Interviewer: The target is a ribonucleoside-diphosphate reductase from Alphaproteobacteria, possibly just one domain: MTSTARTRLPHRRPVVTEKIDAFGKALFISAGLDPATGQVQEVFFAGGKEGSAMDAIMADVGVVISVALQHGVPAEALARSIARIPLSPLRPEDLDGRPVATVPASPVGATLDWIIEIGATAKESGHG

The starting binder is an antibody Fv: VH: QITLKESGPTLVKPTQTLTLTCTVSGFSLPSANVHWIRQPPGKALEWLGVIKPDDDTTYNAAFMSRLTITKDNSKNQVVLTMNNMDPVDTATYYCARDRLYSKYLAYWGQGTLVTVSS VL: DIQMTQSPSSLSASVGDRVTITCKASQDIDDDLAWYQQKPGKAPKLLINNASNLNTGVPDRFSGSGYGTDFTFTISSLQPEDIATYFCQQYDELPLTFGQGTKLEIK

Backbone model:
């Protein structure tokens, strides 16, 4: 990880917003994109009004992810160690090294999966 | 880059079985839902079915008696099989992937026209 | 199955005009509605999800609104490259269902 000066987004920036359904709850995620590269540089959660401990945790997760991205840490690197679980019980054929369907173990992993997908889509559209 | 591409025959005779292959890249097939949709010439899109990461499938009731969707994760392929084709089944067939954790179709293949005639 | 009724079925407008297309669901679908653009011989292109959320790279002259059963798609200032068929899709439940489309032409 390169610890250079933090790259902050300009005041006017593209924002992508999504409602996703994960873990029995709708998550309202917004991503701010770097207008020059189209890469996700900030993420925040909006639309929830519960004020629960989970809401507070996700708000802090958004801040932590945003700071890391703005310091040049790729979203893929953040996701590498975040827990995943098998989508269904393992079968004998799954033990021979073949790909196994997995899902994130938490909303943090779901958020990172989404950030990675949005970044890939932005590259394809020639954001700039 | 997320891509999907349909391949298979463009001409099928009535009563024959259609087999189309969707080859995907840029995403992990075990992590995504893949849908099949068709569009008869000049008509609305019709959803055919979906195959999920765990190989579970859901089919449109109008087609389920003759429709099978399977996949091979190691080949990055999703396969549509439709039995007993009829001229009314002439359409452009698409494979598509939904957005993660949602059901709208964010990524589409280019489509392949299948003509059913003698 | 949820039926999606779209109007008008065709529309002619001049460059610079405001264009409005409506889509009505046969039952409440909250905001689980997408809008697509399809040019002749091409696959559909996603413009809007969740009734109002603009997809990445889509010009801001496109917008959508609605909740429940009545939805509106708007092009604020029509451009020549907007000639296409536009259609809605509900994703509240399977089977996914689509409006029949609105063919948009330039006068």
């Amino acid at each position: 990880m390169t610890s250079t000066a933090r790259t902050r987004l300009p005041h006017r920036r593209p924002v992508v917003t999504e409602k996703i359904d994960a873990f029995g709850k709708a998550l309202f995620i917004s991503a701010g994109l770097d207008p020059a590269t189209g890469q996700v540089q900030e993420v925040f959660f909006a639309g929830g009004k519960e004020g629960s401990a989970m809401d507070a945790i996700m708000a802090d997760v958004g801040v932590v992810i945003s700071v890391a991205l703005q310091h040049g840490v790729p979203a893929e690197a953040l996701a590498r160690s975040i827990a995943r679980i098998p989508l269904s019980p393992l079968r004998p054929e799954d033990l021979d090294g073949r790909p196994v369907a997995t899902v994130p173990a938490s909303p943090v992993g779901a958020t990172l999966d989404w950030i990675i997908e949005i970044g890939a889509t932005a590259k394809e559209s020639g954001h700039g | 880059q997320i891509t999907l591409k349909e391949s298979g025959p463009t001409l099928v005779k009535p009563t024959q079985t259609l087999t189309l292959t969707c080859t995907v890249s840029g995403f992990s097939l075990p992590s995504a839902n893949v849908h099949w949709i068709r569009q008869p010439p000049g008509k609305a899109l019709e959803w055919l079915g979906v195959i999920k990461p765990d190989d579970d499938t859901t089919y449109n009731a109008a087609f389920m008696s003759r429709l099978t969707i399977t996949k091979d994760n190691s080949k990055n392929q999703v396969v549509l099989t439709m039995n007993n084709m009829d001229p009314v089944d002439t359409a452009t067939y698409y494979c598509a992937r939904d957005r993660l954790y949602s059901k709208y179709l964010a990524y589409w293949g280019q489509g392949t026209l299948v003509t059913v005639s003698s | 199955d949820i039926q999606m009724t779209q109007s008008p079925s065709s529309l002619s407008a001049s460059v610079g005009d405001r264009v409005t297309i409506t889509c009505k669901a046969s039952q409440d679908i909250d905001d689980d509605l997408a809008w697509y653009q399809q040019k002749p011989g091409k696959a559909p292109k996603l413009l809007i999800n969740n009734a109002s959320n603009l997809n990445t790279g889509v010009p801001d002259r496109f917008s959508g609104s609605g909740y429940g059963t009545d939805f509106t798609f708007t092009i604020s200032s029509l451009q020549p490259e907007d000639i296409a068929t536009y259609f809605c899709q509900q994703y509240d439940e399977l089977p996914l269902t689509f409006g029949q489309g609105t063919k948009l032409e330039i006068k």

Where do they meet?

Designer: The Fv covers target strand residues around Lys19, a helix around Glu117, and loops bearing Leu87 and Ala101. Binder residues take H: or L: for heavy or light chain, target residues have no prefix, and numbering is sequential along each chain. All structures and binding effects here are computed, not measured.

Interviewer: What does H:Leu100 to Pro do?

Designer: This CDR-H3 leucine rests against Asp113 and Glu117. The mutant scores below the parent sequence, meaning the best design so far. It has no reliable pose, but proline may distort the loop.

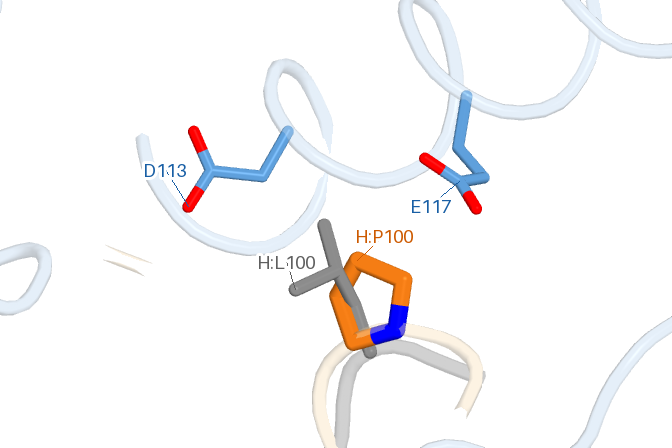
H:Leu100 to Pro near Asp113 and Glu117, with the old side chain gray, the new one orange and target residues blue. In every panel, a dashed line is a polar contact in that particular model; the discussion ignores those that don't recur across predictions.

Interviewer: And its neighbor, H:Arg99 to Gly?

Designer: The arginine forms salt bridges with Glu18 and Glu117. Predicted affinity falls. The new arrangement is uncertain, though losing a positive charge between two acids is a plausible cost.

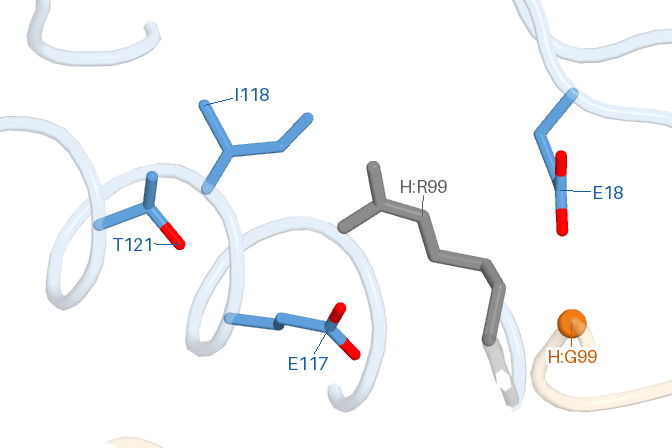
H:Arg99 to Gly, with Glu18, Glu117 and Ile118.

Interviewer: What about L:Asn50 to Glu?

Designer: This CDR-L2 asparagine lies against Lys19, and the mutant scores below the parent sequence. An acid beside lysine sounds attractive, but there is no dependable structure to explain the result.

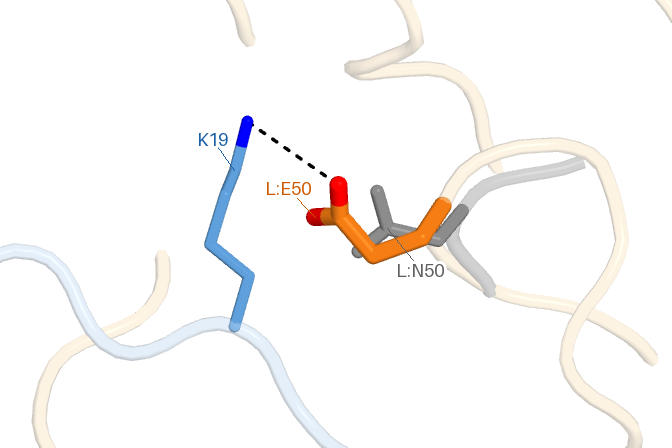
L:Asn50 to Glu beside Lys19.

Interviewer: How does L:Asp31 to Asn fare?

Designer: The aspartate, in CDR-L1, makes a salt bridge with Lys19. Predicted affinity falls, and the mutant cannot be placed with confidence. Since asparagine is similar in size, the charge probably matters.

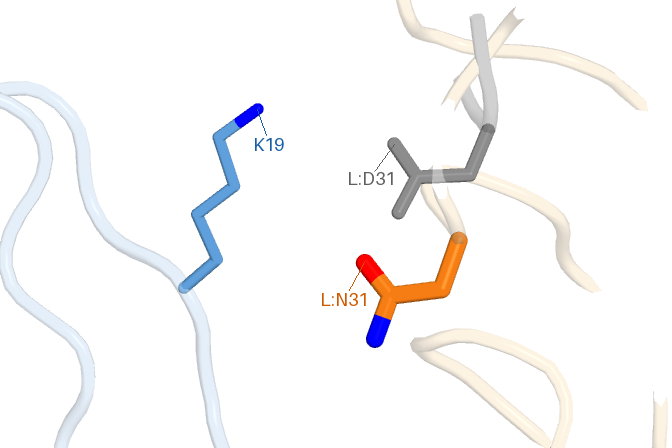
L:Asp31 to Asn beside Lys19.

Interviewer: And H:Pro53 to Tyr?

Designer: This CDR-H2 proline touches Leu87. Tyrosine scores below it and leaves the pose unresolved. The loop may need proline's rigidity or compactness.

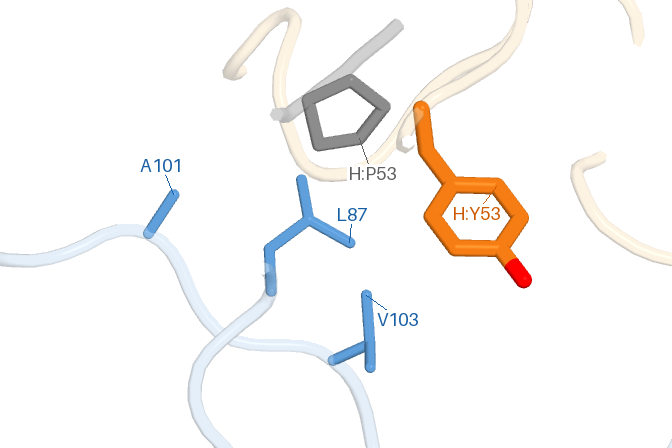
H:Pro53 to Tyr, with Leu87, Ala101 and Val103.

Interviewer: What happens with L:Thr56 to Leu?

Designer: The threonine, in CDR-L2, contacts Ala122. Predicted affinity rises, so this mutant becomes the parent sequence. Leucine reaches Val16 and Thr121 as well as Ala122, probably burying more nonpolar surface between strand and helix.

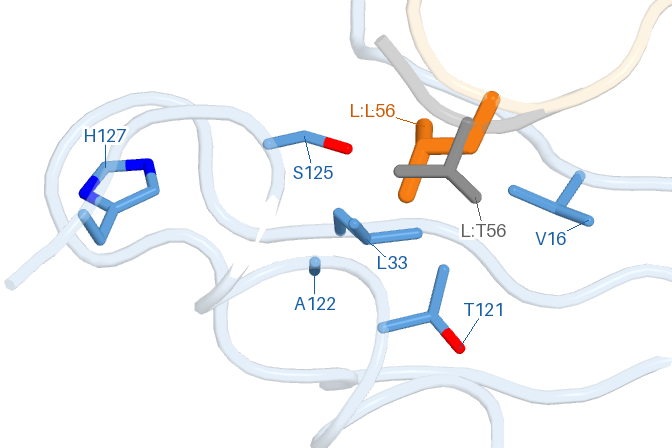
L:Thr56 to Leu, with Val16, Leu33, Thr121 and Ala122.

Interviewer: And H:Tyr104 to Leu?

Designer: This CDR-H3 tyrosine hydrogen-bonds to Glu18. The mutant scores above the parent sequence and is carried forward. Leucine only grazes Glu18, but L:Asn49 and L:Asn50 gain hydrogen bonds to the backbone of Thr17 and Lys19, respectively. A smaller side chain may let the light chain settle against the strand.

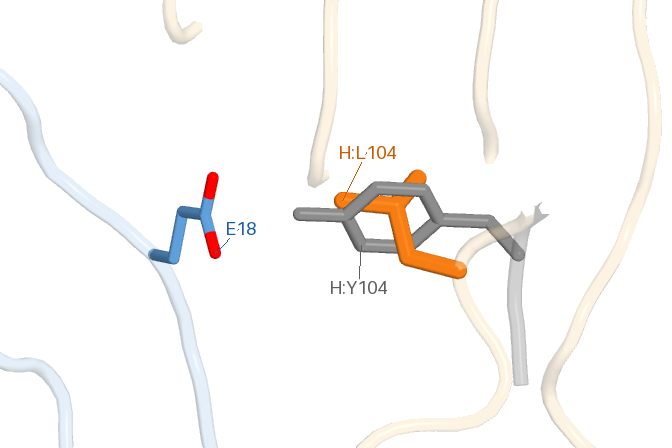
H:Tyr104 to Leu beside Glu18.

Interviewer: In the same loop, what about H:Ser102 to Tyr?

Designer: The serine just brushes Lys19. Predicted affinity falls sharply. Tyrosine contacts Lys19 and Asp21, but H:Tyr101 loses Ile20, and H:Asp54 loses a hydrogen bond to Ser88. The added bulk seems to displace more valuable contacts.

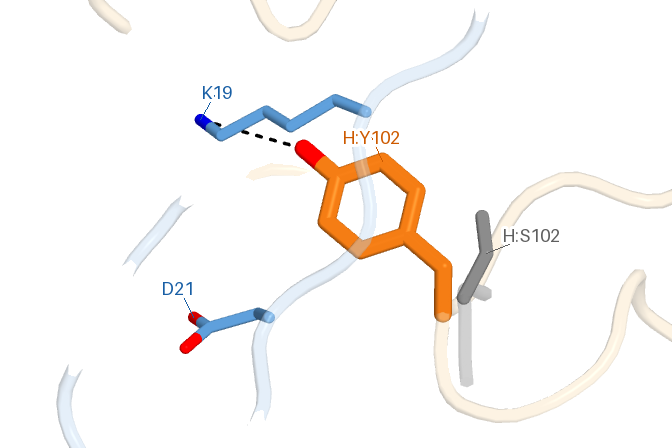
H:Ser102 to Tyr, with Lys19 and Asp21.

Interviewer: How about H:Arg99 to Leu?

Designer: The arginine now lies against Glu18, Glu117 and Ile118, with a salt bridge to Glu18. Leucine scores far below it. No trustworthy pose emerges, but a purely nonpolar side chain presumably suits these acids poorly.

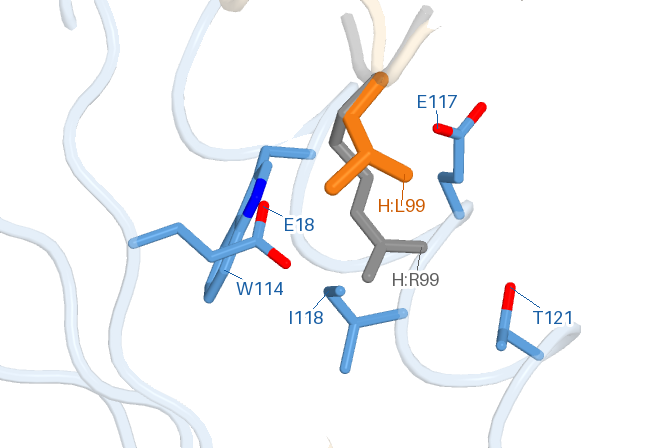
H:Arg99 to Leu laid onto the parent sequence's pose, with Glu18, Glu117 and Ile118.

Interviewer: And H:Leu100 to Glu?

Designer: The leucine contacts Asp113 and Glu117, and its backbone hydrogen-bonds to the latter. Predicted affinity falls steeply. Glutamate puts negative charge close to Asp113, suggesting repulsion. H:Arg99 gains a salt bridge to Glu117 but loses its packing against that residue and Ile118.

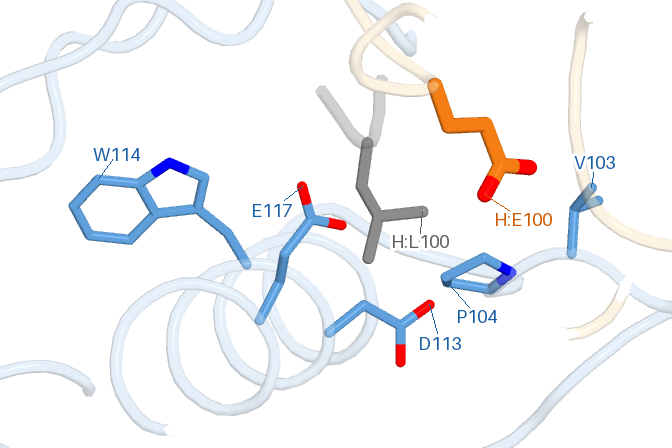
H:Leu100 to Glu, with Asp113, Trp114 and Glu117.

Interviewer: What does L:Asp32 to Tyr do?

Designer: This CDR-L1 aspartate also forms a salt bridge with Lys19. Predicted affinity is about level, and the parent sequence stays. Tyrosine lies against Lys19 and Asp21 and hydrogen-bonds to Asp21, apparently offsetting the lost bridge.

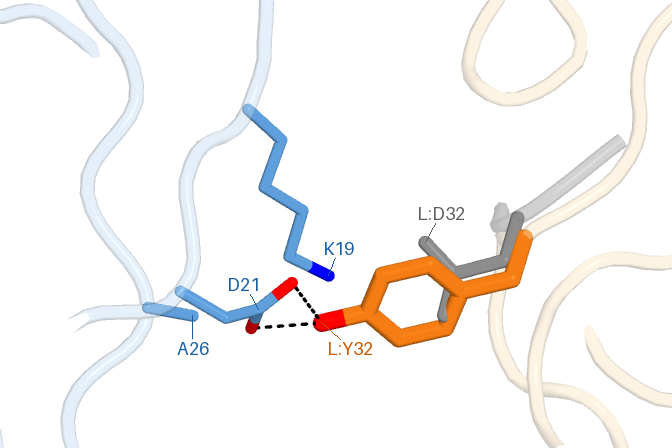
L:Asp32 to Tyr, with Lys19, Asp21 and Ala26.

Interviewer: And H:Arg99 to Ala?

Designer: The arginine pairs with Glu18 and touches Glu117 and Ile118. This mutant scores far below the parent sequence, with its placement uncertain. Like glycine and leucine, alanine lacks the reach and positive charge this position appears to need.

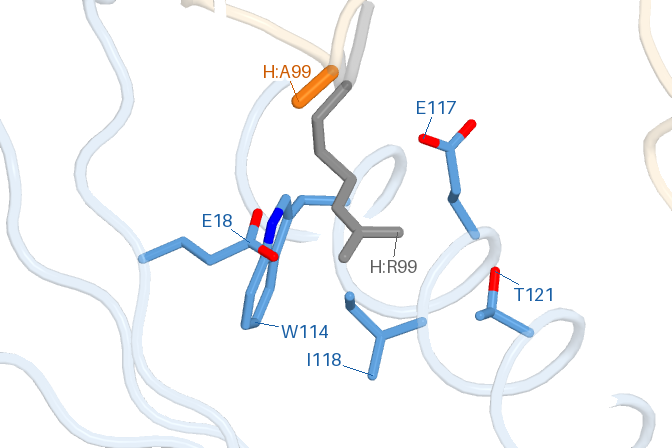
H:Arg99 to Ala laid onto the parent sequence's pose, with Glu18, Glu117 and Ile118.

Interviewer: What about H:Tyr101 to Leu?

Designer: This CDR-H3 tyrosine nestles among Ile20, Pro104, Ala110 and Asp113, hydrogen-bonding to Asp113 and, backbone to backbone, to Asp21. Predicted affinity falls a long way. Leucine keeps only Ile20, and L:Asp32 ends up near the similarly charged Asp21. Spanning this pocket probably takes the ring and its hydroxyl.

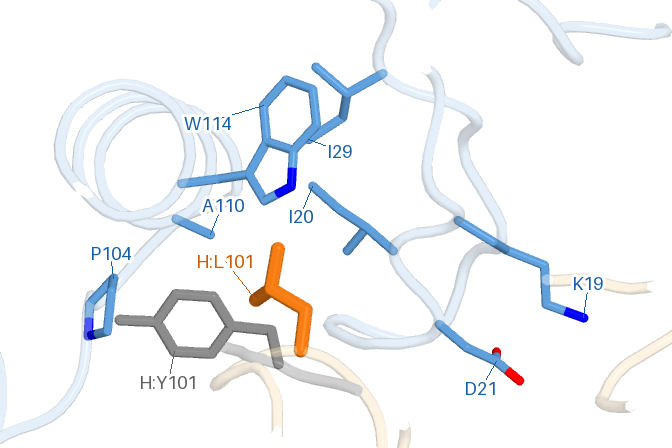
H:Tyr101 to Leu, with Ile20, Asp21, Pro104 and Ala110.

Interviewer: How does L:Asn53 to Tyr fare?

Designer: This CDR-L2 asparagine touches Thr17 and hydrogen-bonds to its backbone. Tyrosine scores above it and joins the parent sequence. The hydrogen bond goes, but the ring lies against Thr17 and Phe28, and L:Asn50 also reaches Phe28. Covering that aromatic surface likely outweighs the loss.

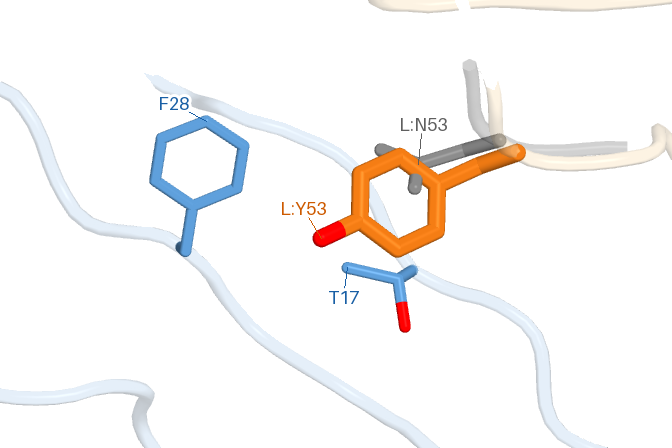
L:Asn53 to Tyr, with Thr17 and Phe28.

Interviewer: And L:Asn50 to Tyr?

Designer: The asparagine now contacts Lys19 and Phe28 and hydrogen-bonds to the Lys19 backbone. Predicted affinity falls. Tyrosine touches the same two residues without that bond, so it seems to give something up and gain no new partner.

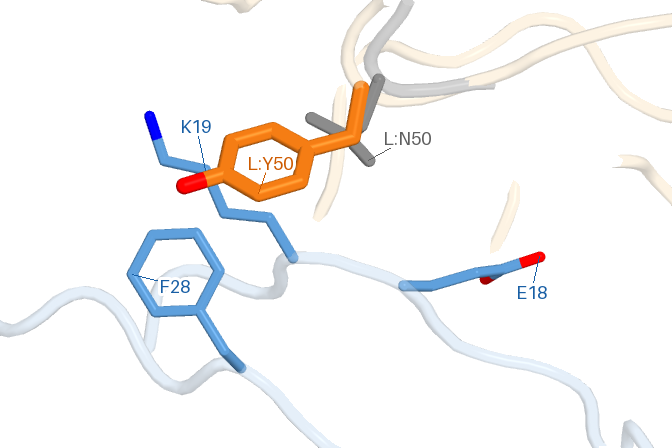
L:Asn50 to Tyr, with Glu18, Lys19 and Phe28.

Interviewer: What happens with H:Pro30 to Leu?

Designer: In the current parent sequence, this CDR-H1 proline hardly reaches Ala101. Predicted affinity rises, and the replacement is kept. Leucine rests against Pro99 and Ala101, while H:Asp54 adds packing against Ser88. The longer side chain probably fits this target loop better.

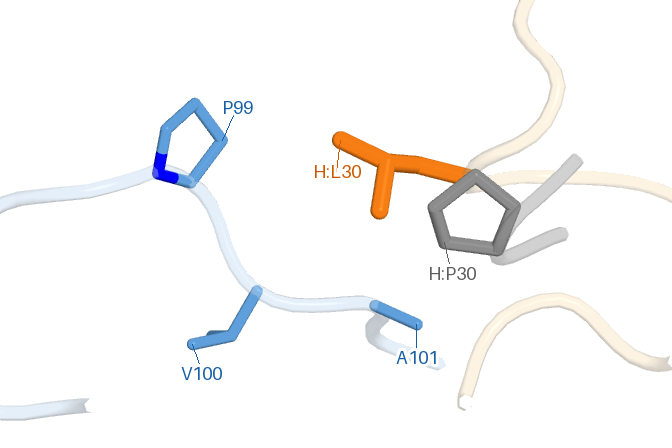
H:Pro30 to Leu, with Pro99, Val100 and Ala101.

Interviewer: And H:Tyr101 to Ile?

Designer: The tyrosine still spans Ile20, Pro104, Ala110 and Asp113, with both hydrogen bonds. The mutant scores below the parent sequence. Isoleucine retains only Ile20, and H:Leu100 loses its contacts with Asp113 and Glu117. As with leucine, hydrophobicity alone seems insufficient.

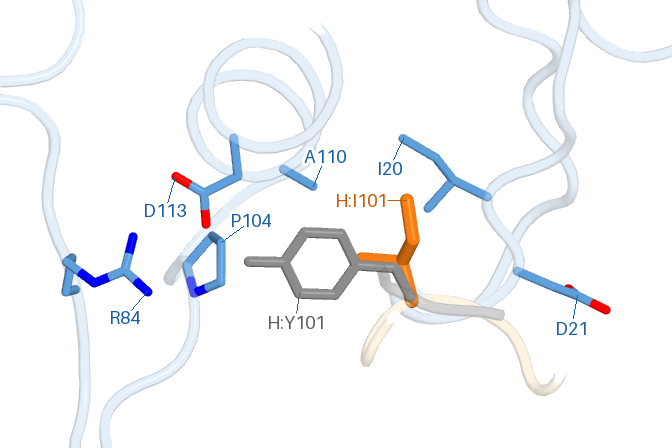
H:Tyr101 to Ile, with Ile20, Pro104, Ala110 and Asp113.

Interviewer: Which design ranks highest overall?

Designer: The one combining L:Thr56 to Leu, H:Tyr104 to Leu, L:Asn53 to Tyr and H:Pro30 to Leu. It scores far above the start and has a confidently predicted interface.

Its sequence is: VH: QITLKESGPTLVKPTQTLTLTCTVSGFSLLSANVHWIRQPPGKALEWLGVIKPDDDTTYNAAFMSRLTITKDNSKNQVVLTMNNMDPVDTATYYCARDRLYSKLLAYWGQGTLVTVSS VL: DIQMTQSPSSLSASVGDRVTITCKASQDIDDDLAWYQQKPGKAPKLLINNASYLNLGVPDRFSGSGYGTDFTFTISSLQPEDIATYFCQQYDELPLTFGQGTKLEIK

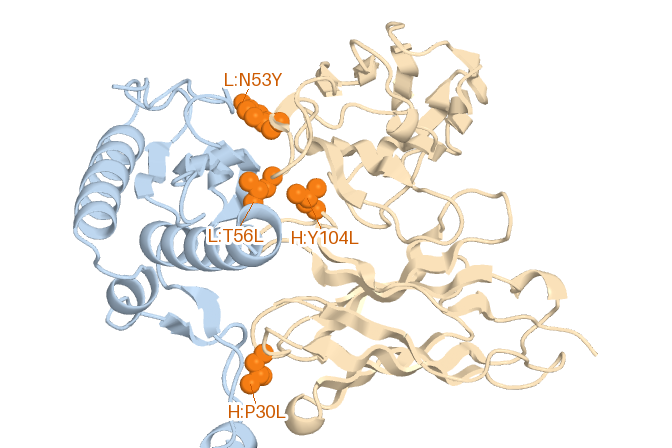
The whole final complex, with the target pale blue, the binder pale orange and side chains that differ from the start as orange spheres.

Interviewer: So what does this target want from a binder?

Designer: The predictions favor a CDR-H3 core with long, positive H:Arg99 at Glu18, nonpolar H:Leu100 against the acidic helix, and H:Tyr101 spanning strand and helix. H:Arg97 and H:Tyr107 also engage Glu117, though no replacement tests them. Along the strand, they favor negative charge at L:Asp31 and a small hydrogen-bonding amide at L:Asn50, while L:Asp32 tolerates tyrosine.

Around that core, predicted affinity rises with added packing: L:Leu56 on Val16, Leu33 and Ala122 in the final model, L:Tyr53 on Thr17 and Phe28, and H:Leu30 on Pro99 and Ala101. The predictions argue against tyrosine in place of H:Pro53, H:Ser102, H:Leu104 or L:Asn50, glutamate at H:Leu100 or L:Asn50, proline at H:Leu100, and giving up the charge of H:Arg99 or the ring of H:Tyr101.